Single substitutions in a minibinder against a dTDP-4-dehydrorhamnose 3,5-epimerase family protein

The target was a dTDP-4-dehydrorhamnose 3,5-epimerase family protein from the Terrabacteria group; the sequence used may be one domain of it.

Target sequence: MRVHGAVARRLKVNRDASGILVEVLRADWPDVFDAEARPFAQTYYSITPAGLARDETVWHVHQLQEDRFAVANGDIVLALWDGRPESPTRGTLDLLPMGASMPDDHQHAVLIPRRVHHGFLVAGSRPATLMNFPTKLYNPRDEGRDAFAAVGACFHDGQPFTWTRVREMLAS

Starting minibinder, 76 residues: GKEEIIKAINEYLDKIEKVEGFPESAEVMREKLKETEDEESLKELLKIVKSLYKYAKKQAERKGADAIAALKSILN

A model of the two together, with the target as the first chain:
Amino acid sequence: MRVHGAVARRLKVNRDASGILVEVLRADWPDVFDAEARPFAQTYYSITPAGLARDETVWHVHQLQEDRFAVANGDIVLALWDGRPESPTRGTLDLLPMGASMPDDHQHAVLIPRRVHHGFLVAGSRPATLMNFPTKLYNPRDEGRDAFAAVGACFHDGQPFTWTRVREMLAS
Amino acid sequence: GKEEIIKAINEYLDKIEKVEGFPESAEVMREKLKETEDEESLKELLKIVKSLYKYAKKQAERKGADAIAALKSILN
């Protein structure tokens, strides 16, 4: 990850005759967990249909919680935009392919820091099951949504970030 | 006008619905269409649905296995 404070922890995929087992969060992983600063608070999952984004025209962002994303089924392209004024990586877009159908070096638990704008696009022709392990319980006042146009995130060539553009790049 | 844009969106959604793996994606977009009233938002929705169709068609041609290579190629 190029965004300061973001962590893409590579997960171990344990394979046997019955399938796979992947540990996605452990209390002894100091890069993504800390009993005081980054505790377990909750977990949930979402299922998003093929080719769709969460969300199409807005970033998600939190002031208080951090997120920890893992993909249990299907594949995504995760996007992080660093608009934080004092960040050493301000103006950076990370695009990370991750998912259960990808090679083992694309099996990640991704820590998303506070105030980092994020979203994802479902890759391939299957739905994606995204797991999240936020560091706080649900707080509707901490559920930021900022329009892509207002944030001004861009690709490395300066073109405005949109999921429409990502789909077009994938379809070429 | 609005009616022409809505017609175009529905034509693309009908095509997306017939692509293997994408019927649920088309249904989500139909629900979004029901909530979209102004012409500028409809124009934006049409752009999104066009991009989804191009994407869906390419993924069906690739049969999934090639999607990994495509993702790597766009991410450098």
């Amino acid at each position: 990850m190029r965004v300061h404070g973001a962590v893409a922890r590579r997960l171990k995929v344990n394979r046997d005759a019955s399938g796979i087992l992947v540990e996605v969060l452990r209390a002894d992983w100091p890069d993504v967990f800390d009993a005081e600063a980054r505790p377990f608070a909750q977990t949930y999952y979402s299922i998003t249909p093929a080719g769709l984004a969460r969300d199409e025209t807005v970033w998600h962002v939190h002031q208080l919680q951090e997120d920890r994303f893992a993909v249990a089924n299907g594949d995504i392209v995760l996007a992080l935009w660093d608009g934080r004024p004092e960040s050493p990586t301000r103006g950076t877009l990370d695009l990370l392919p991750m998912g259960a159908s990808m090679p083992d070096d694309h099996q990640h638990a991704v820590l998303i820091p506070r105030r980092v704008h994020h979203g994802f696009l479902v890759a391939g022709s299957r739905p994606a099951t995204l797991m999240n392990f936020p560091t706080k319980l649900y707080n509707p006042r901490d559920e930021g949504r900022d329009a892509f146009a207002a944030v001004g995130a861009c690709f490395h060539d300066g073109q405005p970030f949109t999921w429409t553009r990502v789909r077009e790049m994938l379809a070429s | 006008g609005k009616e022409e844009i809505i017609k175009a969106i529905n034509e693309y959604l009908d095509k997306i619905e017939k692509v293997e793996g994408f019927p649920e994606s088309a249904e989500v977009m139909r629900e979004k269409l029901k909530e979209t009233e102004d012409e500028e938002s409809l124009k934006e929705l049409l752009k999104i649905v066009k991009s989804l169709y191009k994407y869906a068609k390419k993924q069906a041609e690739r049969k999934g296995a090639d999607a990994i290579a495509a993702l790597k190629s766009i991410l450098n």

All structures and all effects on binding described here were computed; none was measured.

1. The first design carried the substitution L52E in helix 3 of the binder. In the starting design, which served as the first reference, binder L52 packed against G51 and L52 of the target, two strand residues that share part of their numbering with the binder. Predicted affinity fell sharply, and the reference was kept. The model did not settle on a reliable placement for E52, so its contacts cannot be described. A likely reason is that a charged carboxylate was a poor replacement for a greasy side chain facing the target's leucine.

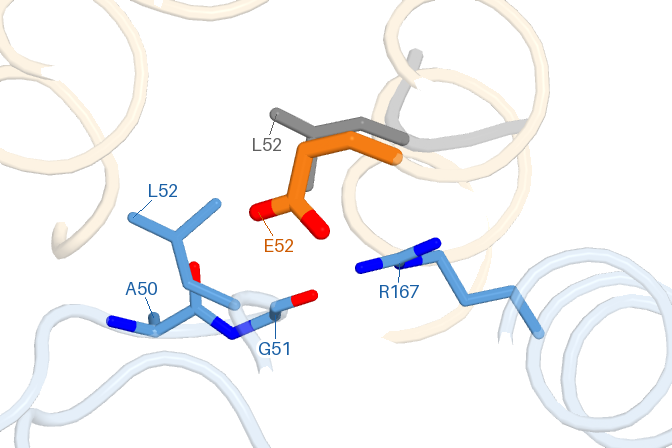
Close-up of L52E laid onto the earlier design's pose, with the old side chain in gray, the new one in orange and target residues A50, G51, L52 and R167 in blue. The close-ups each come from a single predicted structure, whose polar contacts are dashed; the description keeps to bonds found in a majority of the models.

2. The next design carried Y55F, also in helix 3. Y55 lay against G51, A123, R167 and L170 of the target, and its side chain hydrogen-bonded to the backbone of V122 and G124. Predicted affinity rose, and Y55F was carried forward into the reference. F55 kept all four packing contacts and added G124, while both hydrogen bonds disappeared; elsewhere, binder I74 no longer packed on L170. The gain probably reflects a site that rewarded the aromatic ring more than the hydroxyl, which is costly to bury away from water.

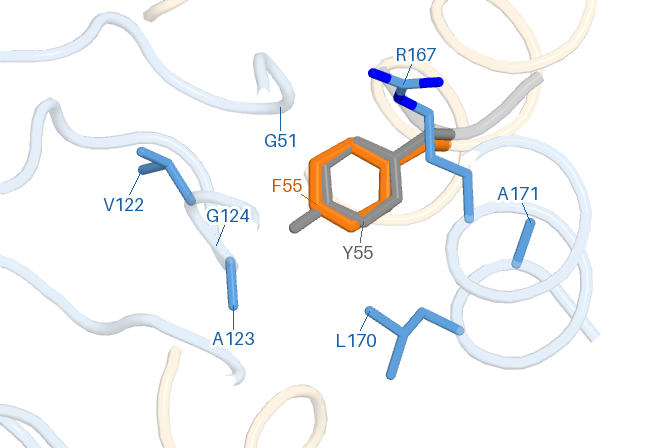
Close-up of Y55F, with target residues G51, V122, A123, G124, R167, L170 and A171.

3. F22Y was then tried in the loop that precedes helix 2. In the reference, F22 packed on A50 and S125, both in loops of the target. Predicted affinity was essentially unchanged, and F22 was retained. Y22 held both contacts, added packing on G51, and formed a side-chain hydrogen bond to the backbone of G124. Binder Q59 also gained a hydrogen bond to that backbone, but R62 lost its bond to the backbone of S172, and F55 exchanged packing on G124 for packing on L121. These gains and losses may have offset one another.

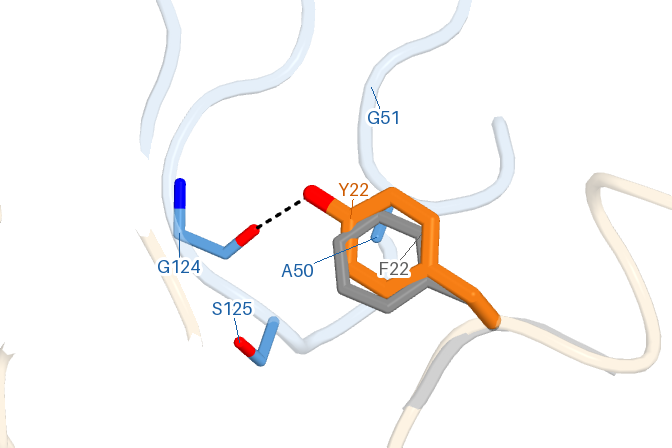
Close-up of F22Y, with target residues A50, G51, G124 and S125.

4. In helix 4, K72M replaced a lysine that had no lasting contact with the target. Predicted affinity rose again, and K72M joined Y55F in the reference. The new M72 packed on M102, a loop residue of the target. The likely reason is simple: an uncharged, flexible side chain could make a hydrophobic contact with the target's methionine where the lysine had made none.

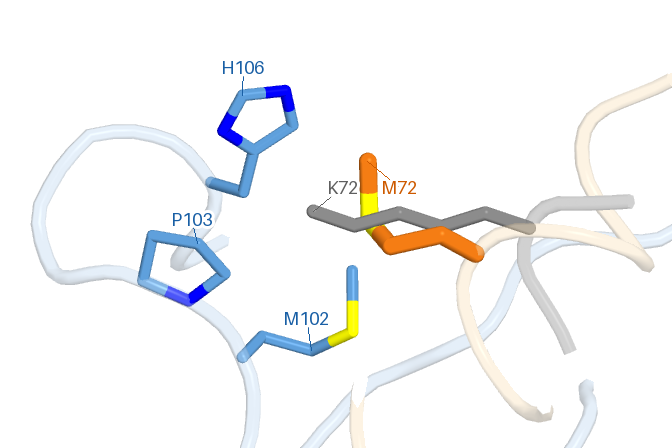
Close-up of K72M, with target residues M102, P103 and H106.

5. Position 52 was revisited with L52Y. Binder L52 still packed on G51 and L52 of the target in the new reference. The substitution brought a large drop in predicted affinity and was not kept. Y52 packed on G51 and R167, and its side chain hydrogen-bonded to the backbone of A50, but it no longer touched the target's L52. Around it, binder M29 lost that same leucine, I48 lost E56 and S51 lost T164. New contacts from Q59, I68 and M72 did not make up the difference. The bulk of the tyrosine may have disturbed its neighbors.

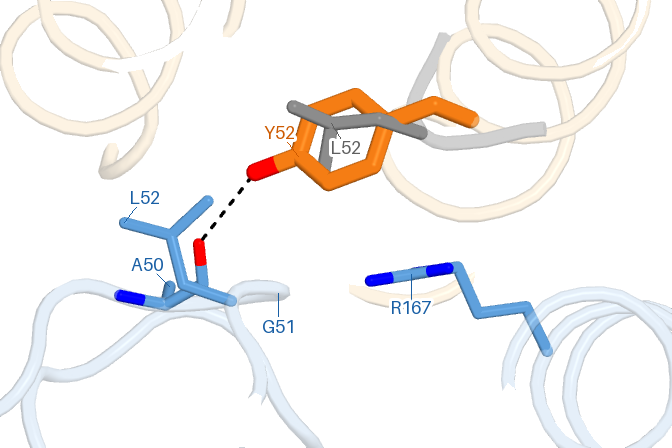
Close-up of L52Y, with target residues A50, G51, L52 and R167.

6. I48K changed a residue near the start of helix 3. I48 packed on E56, a loop residue of the target. Predicted affinity fell by a large margin, so the isoleucine stayed. K48 also packed on E56, and opposite charges might have been expected to suit each other there. Nearby, however, S51 lost its contact with T164 and F55 its contact with G124, while M72 gained one with H106. The contacts alone do not account for so large a fall; the loss of a hydrophobic side chain may have contributed.

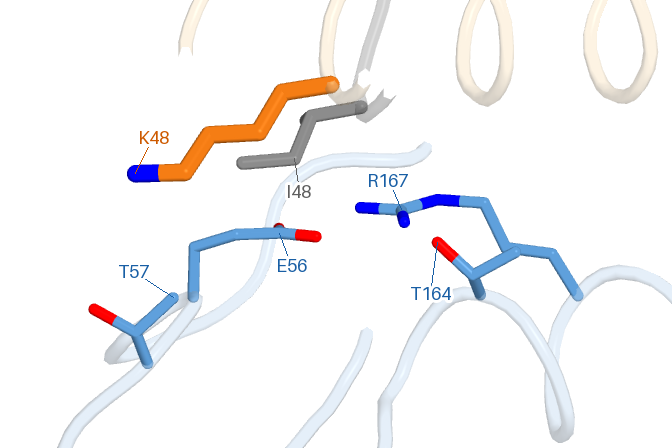
Close-up of I48K, with target residues E56, T57, T164 and R167.

7. The following design carried M29L in helix 2, where M29 packed on the target's L52. Predicted affinity held steady, and the reference was left as it was. L29 made the same contact. Binder L52 lost its own contact with the target's L52, and M72 gained one with H106. Methionine and leucine are both hydrophobic and similar in size, which probably explains why the exchange mattered so little.

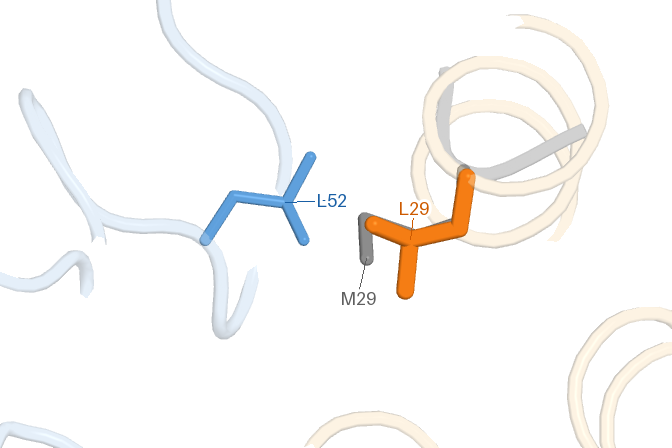
Close-up of M29L, with target residue L52.

8. F55K returned to the central position of helix 3. In the reference, F55 packed on G51, A123, G124, R167 and L170. The result was a severe loss of predicted affinity, and F55 was kept. No dependable placement emerged for K55, so there are no new contacts to compare. It is likely that a positively charged chain could not replace an aromatic ring here, particularly with the target's own positively charged R167 close by.

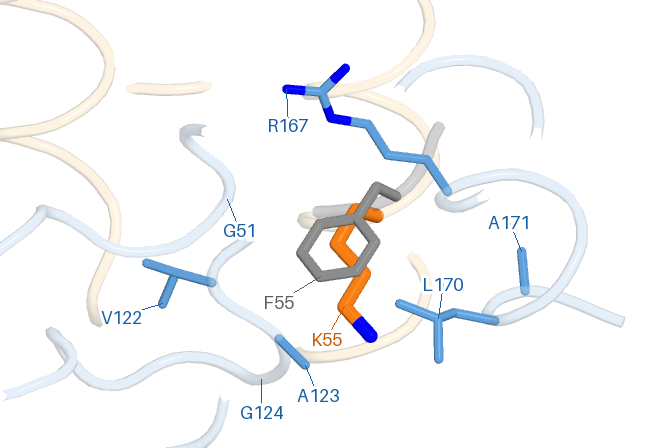
Close-up of F55K, with target residues G51, V122, A123, G124, R167, L170 and A171.

9. L71M was made in helix 4. L71 packed on D75 and P97, both in strands of the target, and on M102 in a loop. Predicted affinity stayed level, and the leucine was retained. M71 kept all three contacts and added one with A123. The extra contact brought no predicted benefit, and the similar hydrophobic character of the two side chains is a reasonable explanation for the even result.

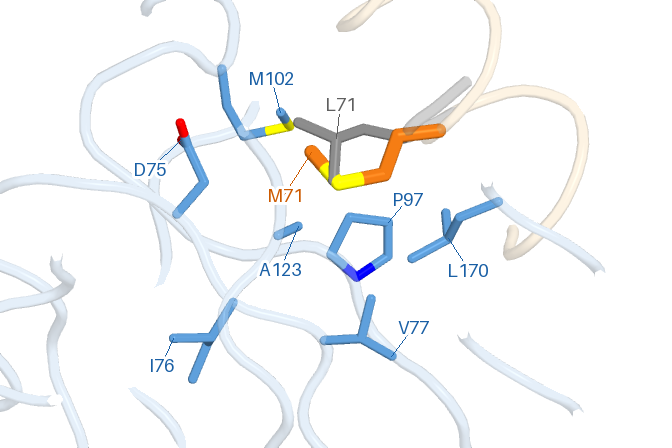
Close-up of L71M, with target residues D75, I76, V77, P97, M102, A123 and L170.

10. The same position was then given a larger, aromatic side chain, L71Y, in place of the leucine that packed on D75, P97 and M102. Again there was no appreciable change in predicted affinity, and L71 remained. Y71 preserved those contacts, added S101 and A123, and made a side-chain hydrogen bond to the backbone of G124. M72 also gained H106 and L75 gained L96, whereas I74 lost M169. The contacts look richer than before, and they do not show why the prediction failed to improve.

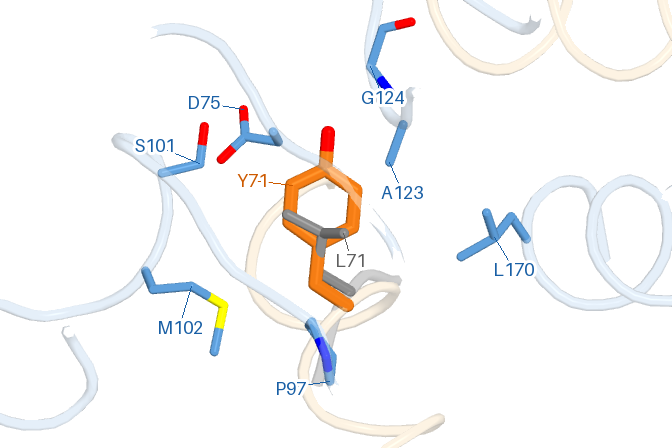
Close-up of L71Y, with target residues D75, P97, S101, M102, A123, G124 and L170.

11. L52V placed a smaller aliphatic side chain at position 52, where binder L52 packed on the target's G51 and L52. Predicted affinity barely moved, and the reference did not change. V52 still packed on the target's L52, lost G51 and picked up R167. Unlike the glutamate and tyrosine tried here earlier, valine is both uncharged and compact, which may be why it was tolerated.

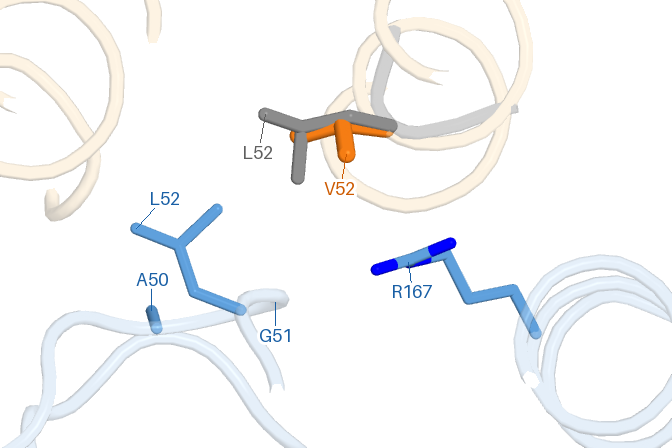
Close-up of L52V, with target residues A50, G51, L52 and R167.

12. F22I took the loop position before helix 2 from an aromatic to a branched aliphatic side chain. F22 packed on A50 and S125 of the target. Predicted affinity fell, clearly but not drastically, and F22 was kept. I22 touched the same two residues, so the list of contacts does not reveal the cause. Since tyrosine had been tolerated at this position, the missing aromatic ring is the likeliest explanation.

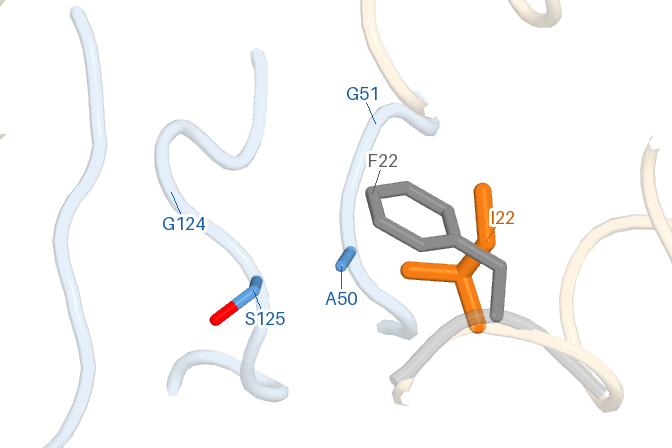
Close-up of F22I, with target residues A50, G51, G124 and S125.

13. In helix 2, S25N enlarged a small polar residue. The side chain of S25 hydrogen-bonded to the backbone of A50, and the residue also packed on the target's L52. The design suffered a large fall in predicted affinity and was set aside. N25 reproduced both interactions. The losses appeared elsewhere: M29 and binder L52 both gave up the target's L52, and S51 lost its hydrogen bond to R167, while M72 gained H106. The added size of asparagine may have been hard to fit at this point.

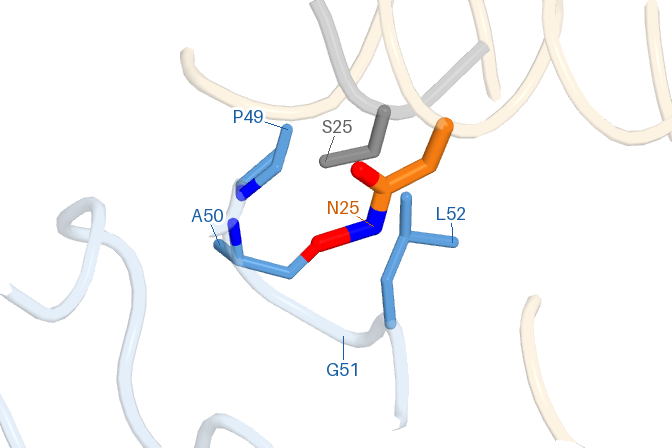
Close-up of S25N, with target residues P49, A50, G51 and L52.

14. S51T added a methyl group in helix 3. S51 packed on T164 and R167, both in a helix of the target, and hydrogen-bonded to R167. Predicted affinity was about the same, and the serine stayed. T51 kept the packing but not the hydrogen bond; binder L52 also lost the target's L52, and F55 lost G124. That bond to R167 therefore seems to have counted for little, perhaps because the packing around it survived.

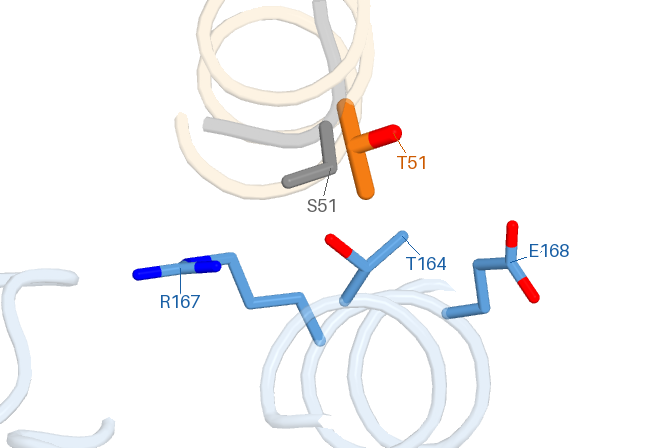
Close-up of S51T, with target residues T164, R167 and E168.

15. F55E put a negative charge at position 55, where F55 packed on G51, A123, G124, R167 and L170. Predicted affinity dropped steeply, and F55 was retained. E55 made only slight contact with G124, R167, L170 and A171, and a new contact between M72 and H106 did not compensate. Being near the positively charged R167 evidently did not rescue the acid in the prediction. The probable cause is the loss of the broad hydrophobic ring, as with lysine at the same position.

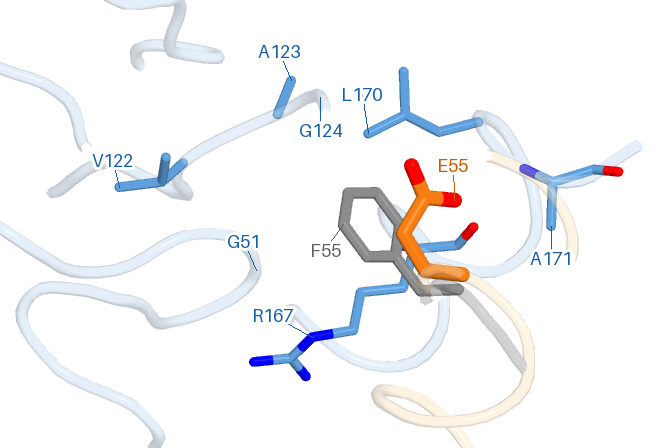
Close-up of F55E, with target residues G51, V122, A123, G124, R167, L170 and A171.

16. R62L altered the loop between helices 3 and 4. The side chain of R62 hydrogen-bonded to the backbone of L170 and S172, near the end of the target chain. Even so, predicted affinity was nearly identical after the substitution, and R62 was left in place. L62 had no lasting contact with the target. The arginine's hydrogen bonds appear to have added little, possibly because freeing a charged side chain from water offsets much of what such bonds return.

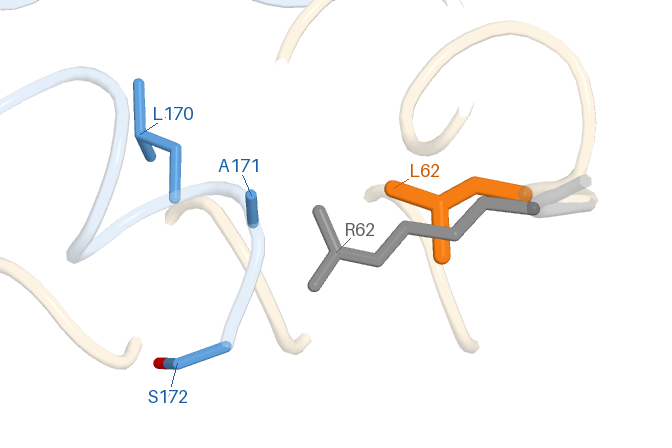
Close-up of R62L, with target residues L170, A171 and S172.

17. L75I exchanged one aliphatic side chain for another near the end of helix 4. L75 packed on P97 in a strand of the target. Predicted affinity did not shift noticeably, and the reference stood. I75 packed on the same proline, and M72 gained a contact with H106. With size and hydrophobicity almost unchanged, a neutral result is unsurprising.

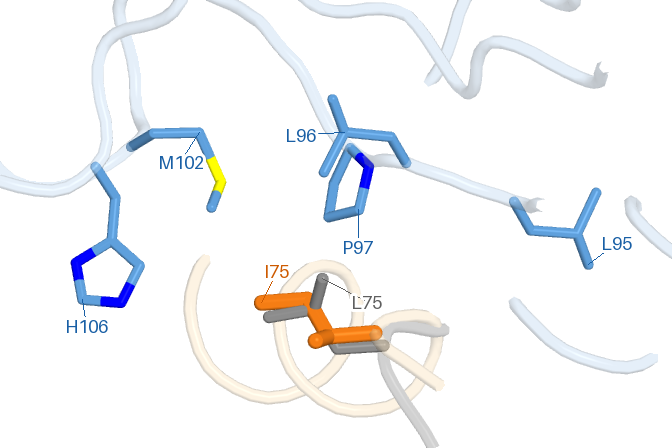
Close-up of L75I, with target residues L95, L96, P97, M102 and H106.

18. F22A cut the side chain at position 22 down to a methyl group, in place of the phenylalanine that packed on A50 and S125. Predicted affinity fell, again plainly rather than severely, and F22 was kept. A22 made no lasting contact with the target. The likely reason is that alanine was too small to cover the surface that the aromatic ring had occupied.

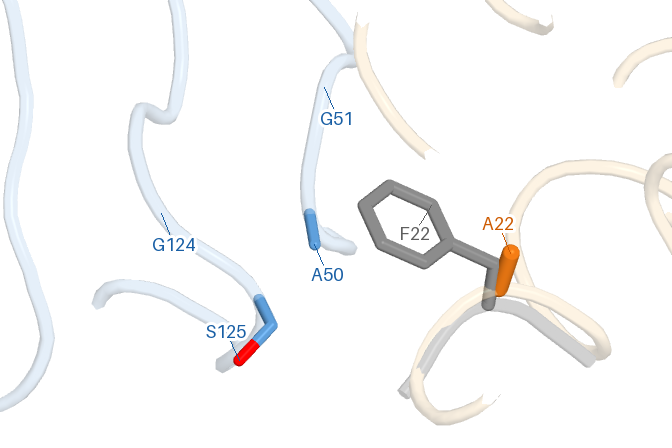
Close-up of F22A, with target residues A50, G51, G124 and S125.

The best design overall was therefore the starting sequence with Y55F/K72M. Each substitution raised predicted affinity when it was added, and together they gave a design predicted to bind far better than the start.

Final sequence: GKEEIIKAINEYLDKIEKVEGFPESAEVMREKLKETEDEESLKELLKIVKSLYKFAKKQAERKGADAIAALMSILN

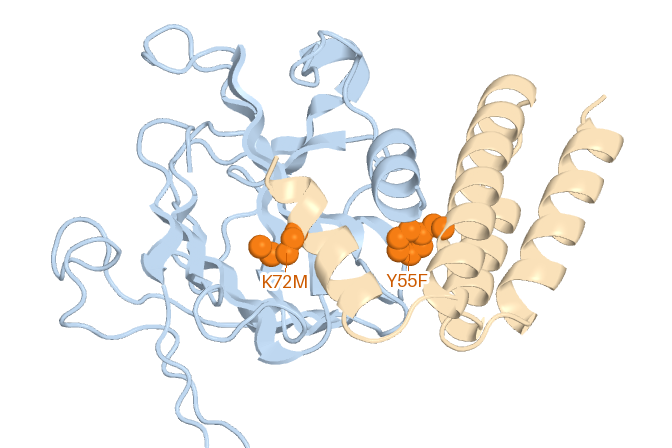
The whole final complex, with the target in pale blue, the binder in pale orange and the side chains that differ from the start shown as orange spheres.

What this target wants from a binder, according to these predictions, is above all a flat, hydrophobic aromatic side chain at position 55, set among G51, A123, G124, R167 and L170 of the target. Phenylalanine was favored over tyrosine there, and either charge was strongly disfavored. Position 22, against A50 and S125, also favored an aromatic ring: phenylalanine and tyrosine were equivalent, while isoleucine and alanine were weaker.

Around the target's L52, the predictions favored compact aliphatic side chains at binder position 52. Leucine and valine served equally well, but glutamate and tyrosine did not. Position 29 accepted methionine or leucine. Position 25 favored small serine over asparagine, and position 48 favored isoleucine over lysine, although only one replacement was tried at each and the contacts explain those losses incompletely.

On helix 4, a hydrophobic side chain at position 72 was worth adding, since methionine reached M102 where lysine had touched nothing. Positions 71 and 75 were forgiving: leucine, methionine and tyrosine were alike at the first, and leucine and isoleucine at the second.

The predictions gave little credit to extra hydrogen bonds. Those of Y55 were lost with a gain in predicted affinity, those of S51 and R62 were lost without penalty, and those added by Y22 and Y71 brought no improvement. The advice they favor is to fill the hydrophobic contacts first, to keep charge away from positions 52 and 55, to avoid excess bulk at 25 and 52, and not to expect a longer list of contacts to mean tighter binding.